Redesigning a nanobody against a nuclear transport factor 2 family protein

The target is a nuclear transport factor 2 family protein: MASCVGATGVLTALLDDWQQAFNSHRPADVAALFSEDALFQGISPQLGREPQEIIEYYSNVPPDATARAEVIAAVPLGDGIVHGFADVAFTAPGRDVHRVRLSIVAEQVAQKWLIRQYHAATHQ

The starting nanobody, numbered sequentially along its chain, is: EVKLVESGGGLVQPGGSLRLSCAASGFKFYLYSMGWYRQTPGKQRDLVADIDTYDNTKYGDSVKGRFTISRDNTKNTVYLQMNSLKPEDTAVYYCAAANIFTLEYSYWGQGTQVTVSS

Co-folded model of the target and the binder:
């Protein structure tokens, strides 16, 4: 079971792995952090439901783009569920920082924490 | 191969209207903001209008109220409806696309000429 402190740790570990995979430009490794039945909405109104859609989304990341993620708030919902918000800063050479707010639900499946629902929106 | 192909330019009298179209291929259109820029010889390209993936729009001050940008994700096409055209609208109009992660307009069409004169 996760407390509020433990919930922050869960989301932080997930987003550190997410950030590492994103910055290494490995879309399949990013998608592997999501459960197979995750609901996904990136910086687009298109709703994704299948792992291949998540892979396709992250395959469109420009090769010079990097991300830095930081958990803002995390709360346990019991029964192996944590939810919360994070901020992501996308950067690329010569470009202003693009700031995004993430809403995330994480679910523990067989002792492994995975992203179950993900929604990103541009945030200034 | 990424392609942005503008059409609909031409010669029109002051006060007239034109509709520009830009057909896109070679990238996932729904993951890109689309824009129209214009350029006169010897000057930098100026933003005319853009439309993001949520259909939020922005317009240059000189065209606000006269021009309307729209997009059709089923046809991978962005449009610019230009009404009440003035001689100062004469320019080459370029379609452009910006990735949702970096917001940089990095794909550009070859341009279509719009000339507003008697």
């Amino acid at each position: 079971m996760a407390s509020c402190v433990g919930a922050t740790g869960v989301l932080t570990a997930l987003l550190d792995d997410w950030q590492q995979a994103f910055n290494s430009h490995r879309p399949a490794d990013v998608a592997a952090l999501f459960s197979e039945d995750a609901l996904f909405q990136g910086i687009s109104p298109q709703l994704g439901r299948e792992p291949q859609e998540i892979i396709e989304y992250y395959s469109n990341v420009p090769p010079d783009a990097t991300a830095r993620a930081e958990v803002i708030a995390a709360v346990p919902l019991g029964d192996g569920i944590v939810h919360g918000f994070a901020d992501v800063a996308f950067t690329a050479p010569g470009r202003d920082v693009h700031r995004v707010r993430l809403s995330i639900v994480a679910e523990q499946v067989a002792q492994k924490w995975l992203i179950r629902q993900y929604h990103a929106a541009t945030h200034q | 191969e990424v392609k942005l192909v503008e059409s609909g330019g031409g010669l029109v009298q002051p006060g007239g209207s034109l509709r520009l179209s830009c057909a896109a291929s070679g990238f996932k259109f729904y993951l890109y903001s689309m824009g129209w820029y214009r350029q006169t010889p010897g000057k930098q390209r100026d933003l005319v209008a853009d439309i993001d993936t949520y259909d939020n729009t922005k317009y240059g001050d000189s065209v606000k109220g006269r021009f309307t940008i729209s997009r059709d994700n089923t046809k991978n096409t962005v449009y610019l409806q230009m009404n009440s055209l003035k001689p100062e609208d004469t320019a080459v109009y370029y379609c452009a696309a910006a990735n949702i992660f970096t917001l940089e307009y990095s794909y550009w069409g070859q341009g279509t000429q719009v000339t507003v004169s008697s």

Every structure and binding outcome here is computed rather than measured.

Does a candidate with Y54I and F101M match, exceed or fall short of the starting design? The binder's Tyr54, in the CDR2 loop, touches target Ser44 and Pro45 and hydrogen bonds to Gln41 and the Ser44 backbone. Its Phe101, in CDR3, nestles among target Phe22, Ile43, Tyr57, Asn60, Val61, Pro62 and Phe90. Predicted binding falls far short, with no reliable bound structure. Either lost ring could be responsible, and the starting design remains the running best.

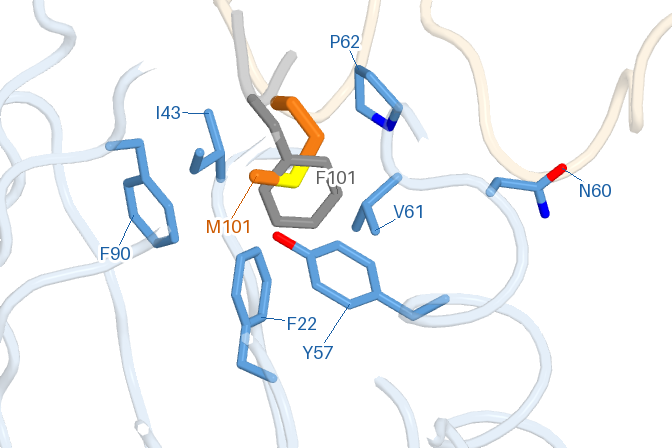
F101M among target Phe22, Tyr57 and Phe90, with the old side chain gray, the new one orange and target residues blue. Only one of the repeated predictions is pictured each time, with dashes for its possible hydrogen bonds; the description keeps to bonds found in a majority of the models.

What happens to affinity with Y30Q and Y54V? Besides Tyr54, this removes the binder's Tyr30, a CDR1 residue that leans on target Gln46 and hydrogen bonds to Glu56. Predicted affinity falls sharply. No convincing complex emerges to show which tyrosine is missed more.

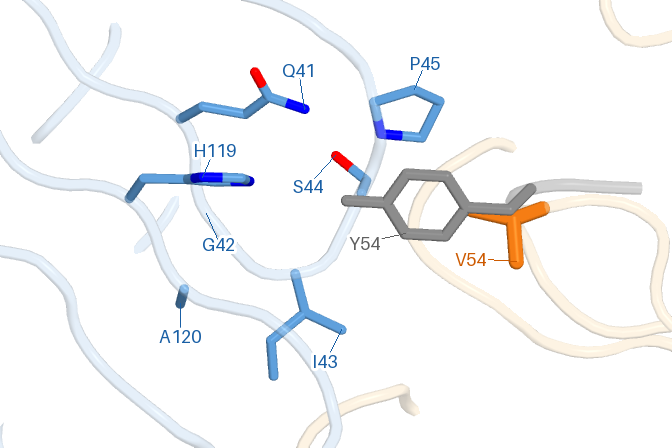
Y54V beside target Gln41, Ser44 and Pro45.

Would L31I, Y54Q and L103I make a poorer binder? Binder Leu31 rests on target Tyr57 and Asn60, while binder Leu103 touches target His98 and bonds through its backbone to Arg95. Yes, a much poorer one is predicted, with no dependable placement. Glutamine can form hydrogen bonds, but perhaps cannot replace the flat face of Tyr54.

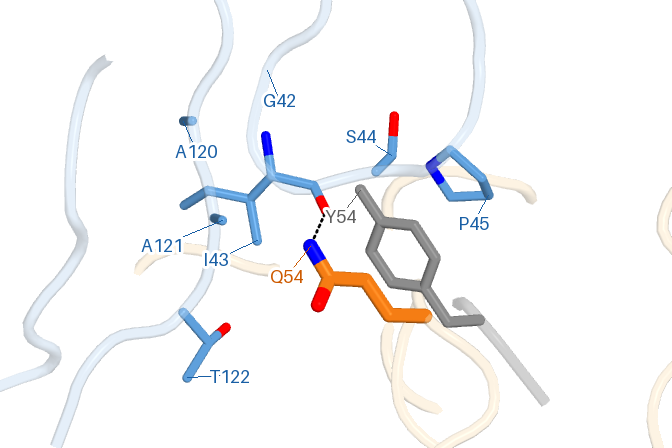
Y54Q beside target Ile43, Ser44 and Pro45.

Would a candidate with I100F and T102W outcompete the running best? In CDR3, Ile100 touches target Ile43 and Tyr57 and makes a backbone hydrogen bond to His98, while binder Thr102 meets only target Pro62. Plausibly not: they are predicted to be evenly matched, and neither replacement is kept. Trp102 reaches further, to target Ala65, Phe90, Thr91, Ala92, Arg95 and His98, and hydrogen bonds to Asp64. However, Phe100 loses the backbone bond and binder Phe101 leaves target Tyr57, so gains and losses may cancel.

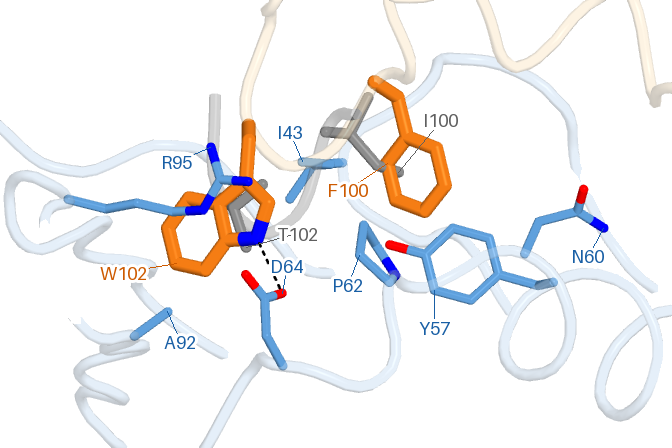
T102W and I100F with target Ile43, Tyr57, Pro62, Asp64 and Arg95.

How does the binder fare with I100H and L103F, which replace two aliphatic residues that both contact target His98? It fares far worse in the prediction, and its position becomes uncertain. Polar histidine may suit target Ile43 and Tyr57 poorly, though the bulkier Phe103 could also contribute.

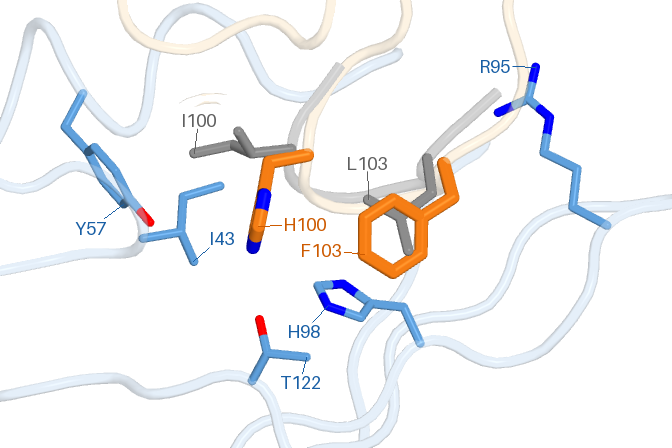
I100H and L103F near target Ile43, Tyr57, Arg95 and His98.

Do L31W and Y54I make a better or a worse binder? The leucine lies against target Tyr57 and Asn60, the tyrosine against Ser44 and Pro45. A far worse one is predicted, without a trustworthy complex. Tryptophan might crowd its site, but Y54I has also fared badly without it.

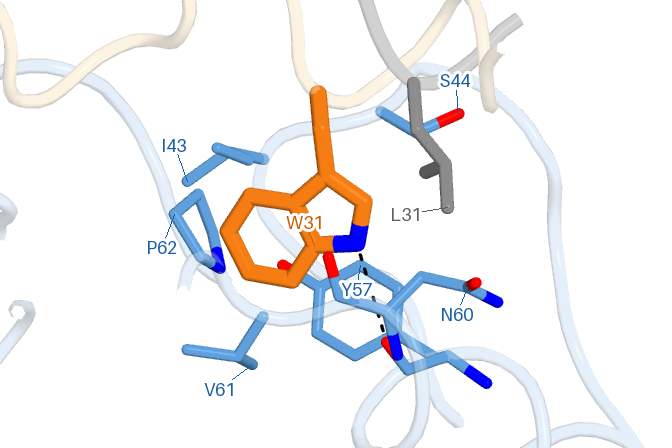
L31W beside target Tyr57 and Asn60.

Do L31Y, Y54H and I100T preserve, improve or weaken binding? The old side chains together cover target Ile43, Ser44, Pro45, Tyr57 and Asn60. Computed binding is much weaker, and no clear arrangement is found. All three replacements add polarity, which may be unwelcome on this largely nonpolar surface.

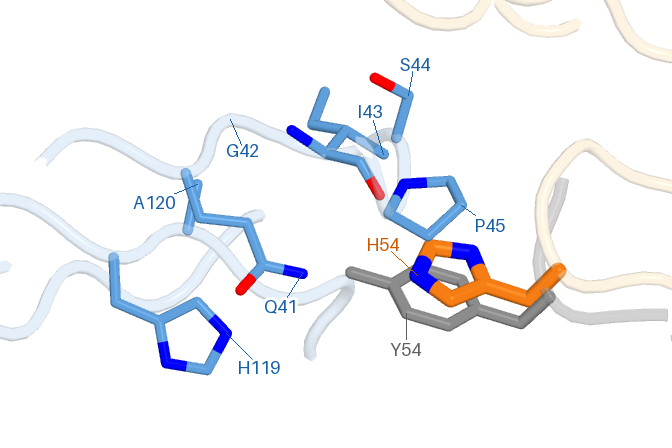
Y54H near target Gln41, Ser44 and Pro45.

What happens to affinity when T53V and S106D are introduced? Binder Thr53 touches target Ser44, while Ser106 in CDR3 has no steady partner. Predicted affinity rises, and this becomes the running best. Val53 extends to target Pro45, and Asp106 forms a salt bridge with target Arg95. Swapping a hydroxyl for a methyl plausibly suits the proline ring, and the acid complements the arginine, though their contributions cannot be separated.

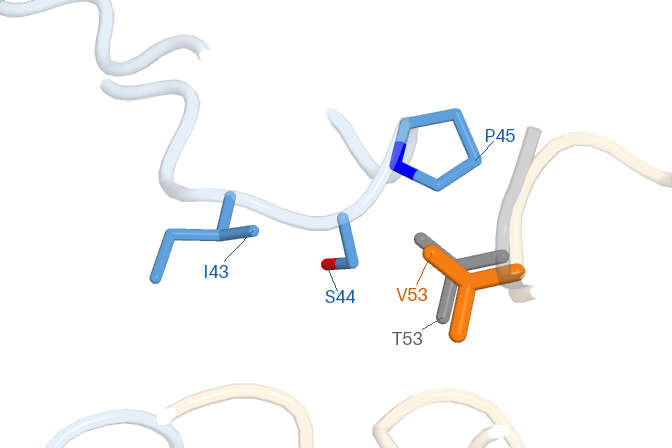
T53V beside target Ile43, Ser44 and Pro45.

Suppose K28T and L103P were added: would the binder be poorer? Its Lys28 lies along target Glu56 and Asn60, forming a salt bridge with the former, and its Leu103 touches target His98. No, it is predicted to be better, and both replacements carry forward. Thr28 hydrogen bonds to Glu56 and Asn60, Pro103 keeps the His98 contact, and binder Tyr32 settles against target Asn60. Short-range bonds may compensate for the salt bridge, and proline may steady CDR3.

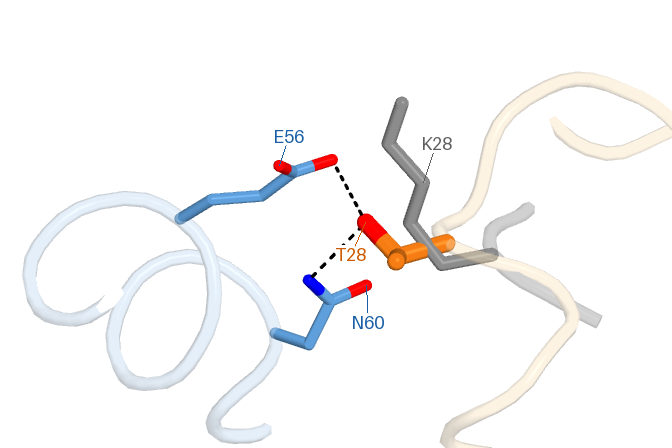
K28T with target Glu56 and Asn60.

Would a candidate with F101M and T102M outcompete this running best? Binder Phe101 fills the hollow around target Phe22, Tyr57 and Phe90. Binder Thr102 now touches target Phe90, Thr91 and Ala92 and hydrogen bonds to Arg95. No, it is expected to lose heavily. Met101 gains target Tyr58 but gives up Asn60 and Pro62, and Met102 loses the Arg95 bonds. A flexible chain probably fills the aromatic hollow less well than a ring.

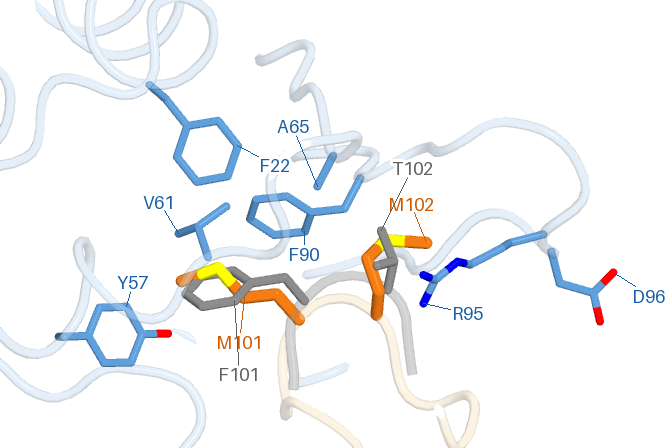
F101M and T102M among target Phe22, Tyr57, Phe90 and Arg95.

How does the binder fare with I100V and D106S? Its Ile100 spans target Ile43 and Tyr57, and its Asp106 pairs with target Arg95. It is predicted to fare worse. The shorter valine no longer reaches Tyr57, and serine only grazes Arg95, so lost packing and lost charge pairing may both matter.

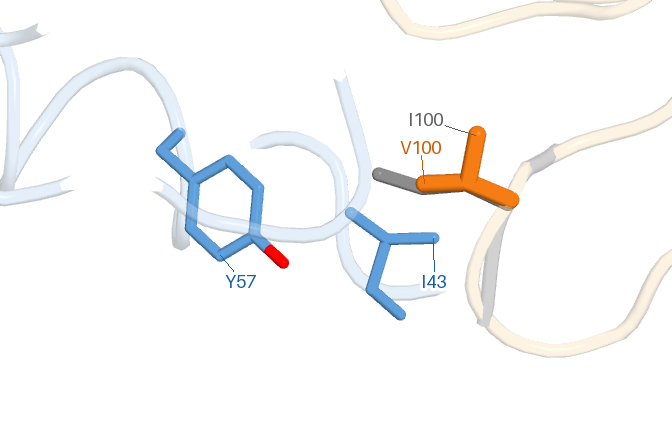
I100V with target Ile43 and Tyr57.

Is the binder better or worse with F27Y, Y32R and Y54F? Its Phe27 brushes target Asn60, where its Tyr32 also rests, and its Tyr54 bonds to the backbone of target Ser44. It is predicted to be far worse. Without a credible bound structure, contacts cannot explain why, although trading the ring at binder position 32 for a charge is one suspect.

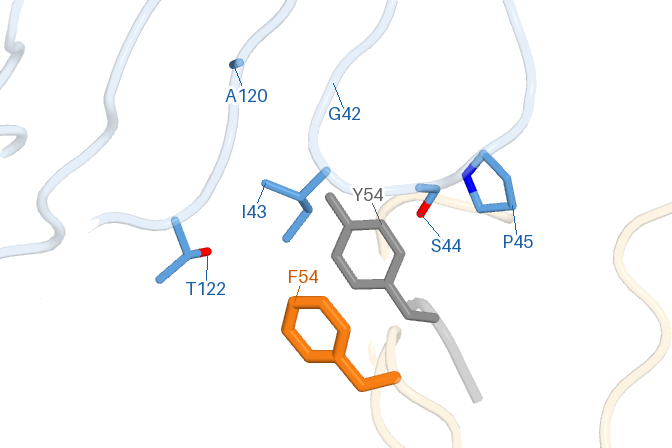
Y54F near target Ile43, Ser44 and Pro45.

Does Y54F combined with F101W and T102D match, exceed or trail the running best? The old residues contact target Ser44 and Pro45, the aromatic hollow, and the stretch from Phe90 to Arg95, respectively. Its modelled binding trails by a wide margin. Phe54 still packs, but Trp101 loses the backbone hydrogen bond that Phe101 makes to target His98, and Asp102 scarcely reaches target Arg95. An oversized ring and a charge facing nonpolar surface are both plausible causes.

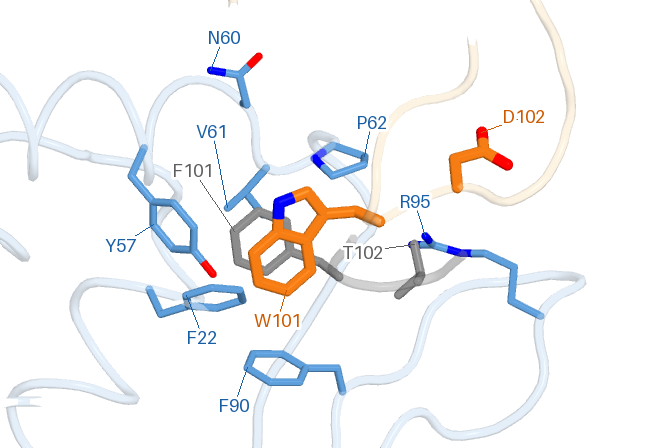
F101W and T102D with target Phe22, Tyr57, Phe90 and Arg95.

What do F27N, Y54N and E104R do to affinity? The phenylalanine skims target Asn60, the tyrosine covers Ser44 and Pro45, and the glutamate lies against Arg95. Computed affinity drops steeply. Asn27 bonds to target Glu56 as binder Thr28 loses that bond, and Asn54 makes only faint contact. Arg104 bonds to the backbone of target Gly94 but brings positive charge beside Arg95. Repulsion and lost packing may outweigh the new bonds.

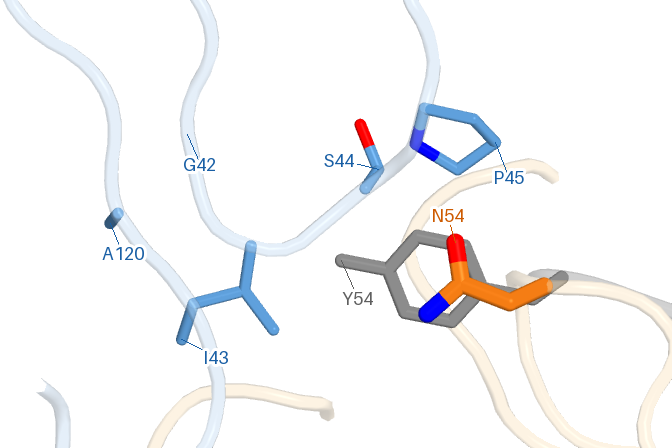
Y54N near target Ile43, Ser44 and Pro45.

Would Y54F, T102I and E104T leave the binder poorer? Its Tyr54 and Thr102 hydrogen bond to target Ser44 and Arg95 respectively, and its Glu104 touches that arginine. No, predicted binding improves, making this the running best. Those hydrogen bonds disappear, but Phe54 and Thr104 keep their packing, and Ile102 contacts target Pro62, Ala65, Phe90, Thr91, Ala92 and Arg95. That broader nonpolar fit may help, though no replacement is tested alone. Evidently the hydroxyl of binder Tyr54 is dispensable here.

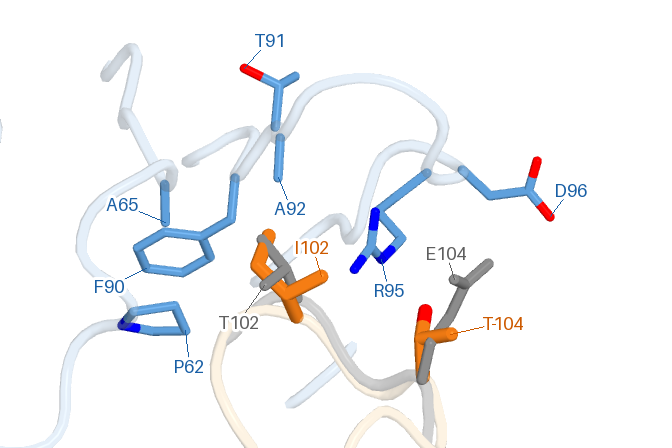
T102I and E104T with target Pro62, Ala65, Phe90 and Arg95.

Would a candidate with Y32S, F54E and I100V win out over the running best? The tyrosine touches target Asn60, the phenylalanine Ser44 and Pro45, and the isoleucine Ile43 and Tyr57. No, it is predicted to lose. Ser32 has no lasting contact, Glu54 keeps only Pro45, and Val100 only Ile43. Thinner packing is the likely cost.

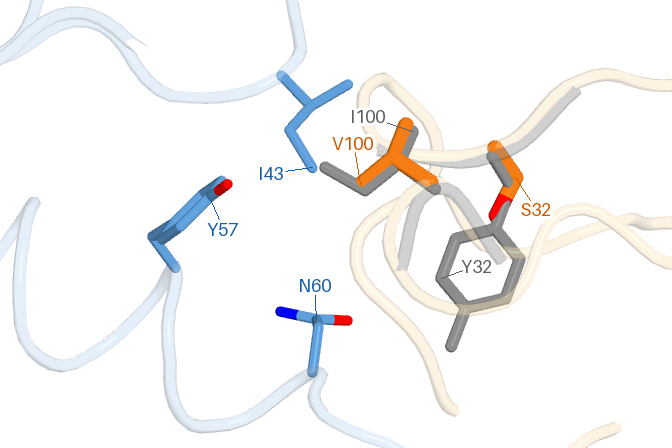
I100V and Y32S near target Ile43, Tyr57 and Asn60.

How does the binder fare with Y32V and P103S, which replace residues resting on target Asn60 and His98 respectively? It fares much worse in the prediction. Val32 loses steady contact, and although Ser103 still touches His98, binder Ile102 comes away from target Phe90, Thr91 and Ala92. This suggests that the rigid proline helps position its neighbor.

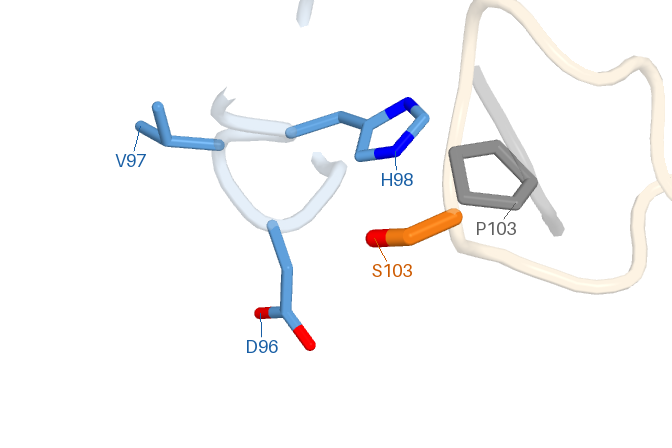
P103S beside target Asp96, Val97 and His98.

The best design overall carries K28T, T53V, Y54F, T102I, L103P, E104T and S106D. It has a confidently modelled interface and is predicted to bind far better than the starting nanobody.

Its sequence is: EVKLVESGGGLVQPGGSLRLSCAASGFTFYLYSMGWYRQTPGKQRDLVADIDVFDNTKYGDSVKGRFTISRDNTKNTVYLQMNSLKPEDTAVYYCAAANIFIPTYDYWGQGTQVTVSS

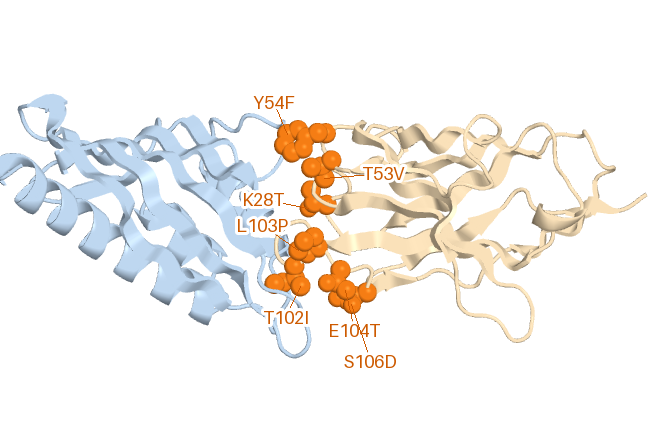
The final complex, with the target pale blue, the binder pale orange and side chains that differ from the start as orange spheres.

Against this target, the predictions favor a hydrophobic center in CDR3. Binder Ile100 spans target Ile43 and Tyr57, binder Phe101 fills the hollow at target Phe22, Tyr57 and Phe90, and binder Ile102 covers the patch around target Pro62 and Ala92. Backbone hydrogen bonds to target His98 and a proline at binder position 103 appear to hold this loop in place.

Around that center, they favor valine at binder position 53 and a phenylalanine or tyrosine ring at 54, both against target Ser44 and Pro45. In CDR1, Thr28 supplies hydrogen bonds to target Glu56 and Asn60, while binder Tyr30, Leu31 and Tyr32 supply packing. Target Arg95 is met by binder Thr104 and an acid at 106.

The predictions disfavor candidates with aliphatic or more polar residues at binder position 54, smaller or polar ones at 100, methionine or tryptophan at 101, an acid at 102, a positive charge at 104, or no ring at 32. Because every candidate combines replacements, each of these preferences is an inference.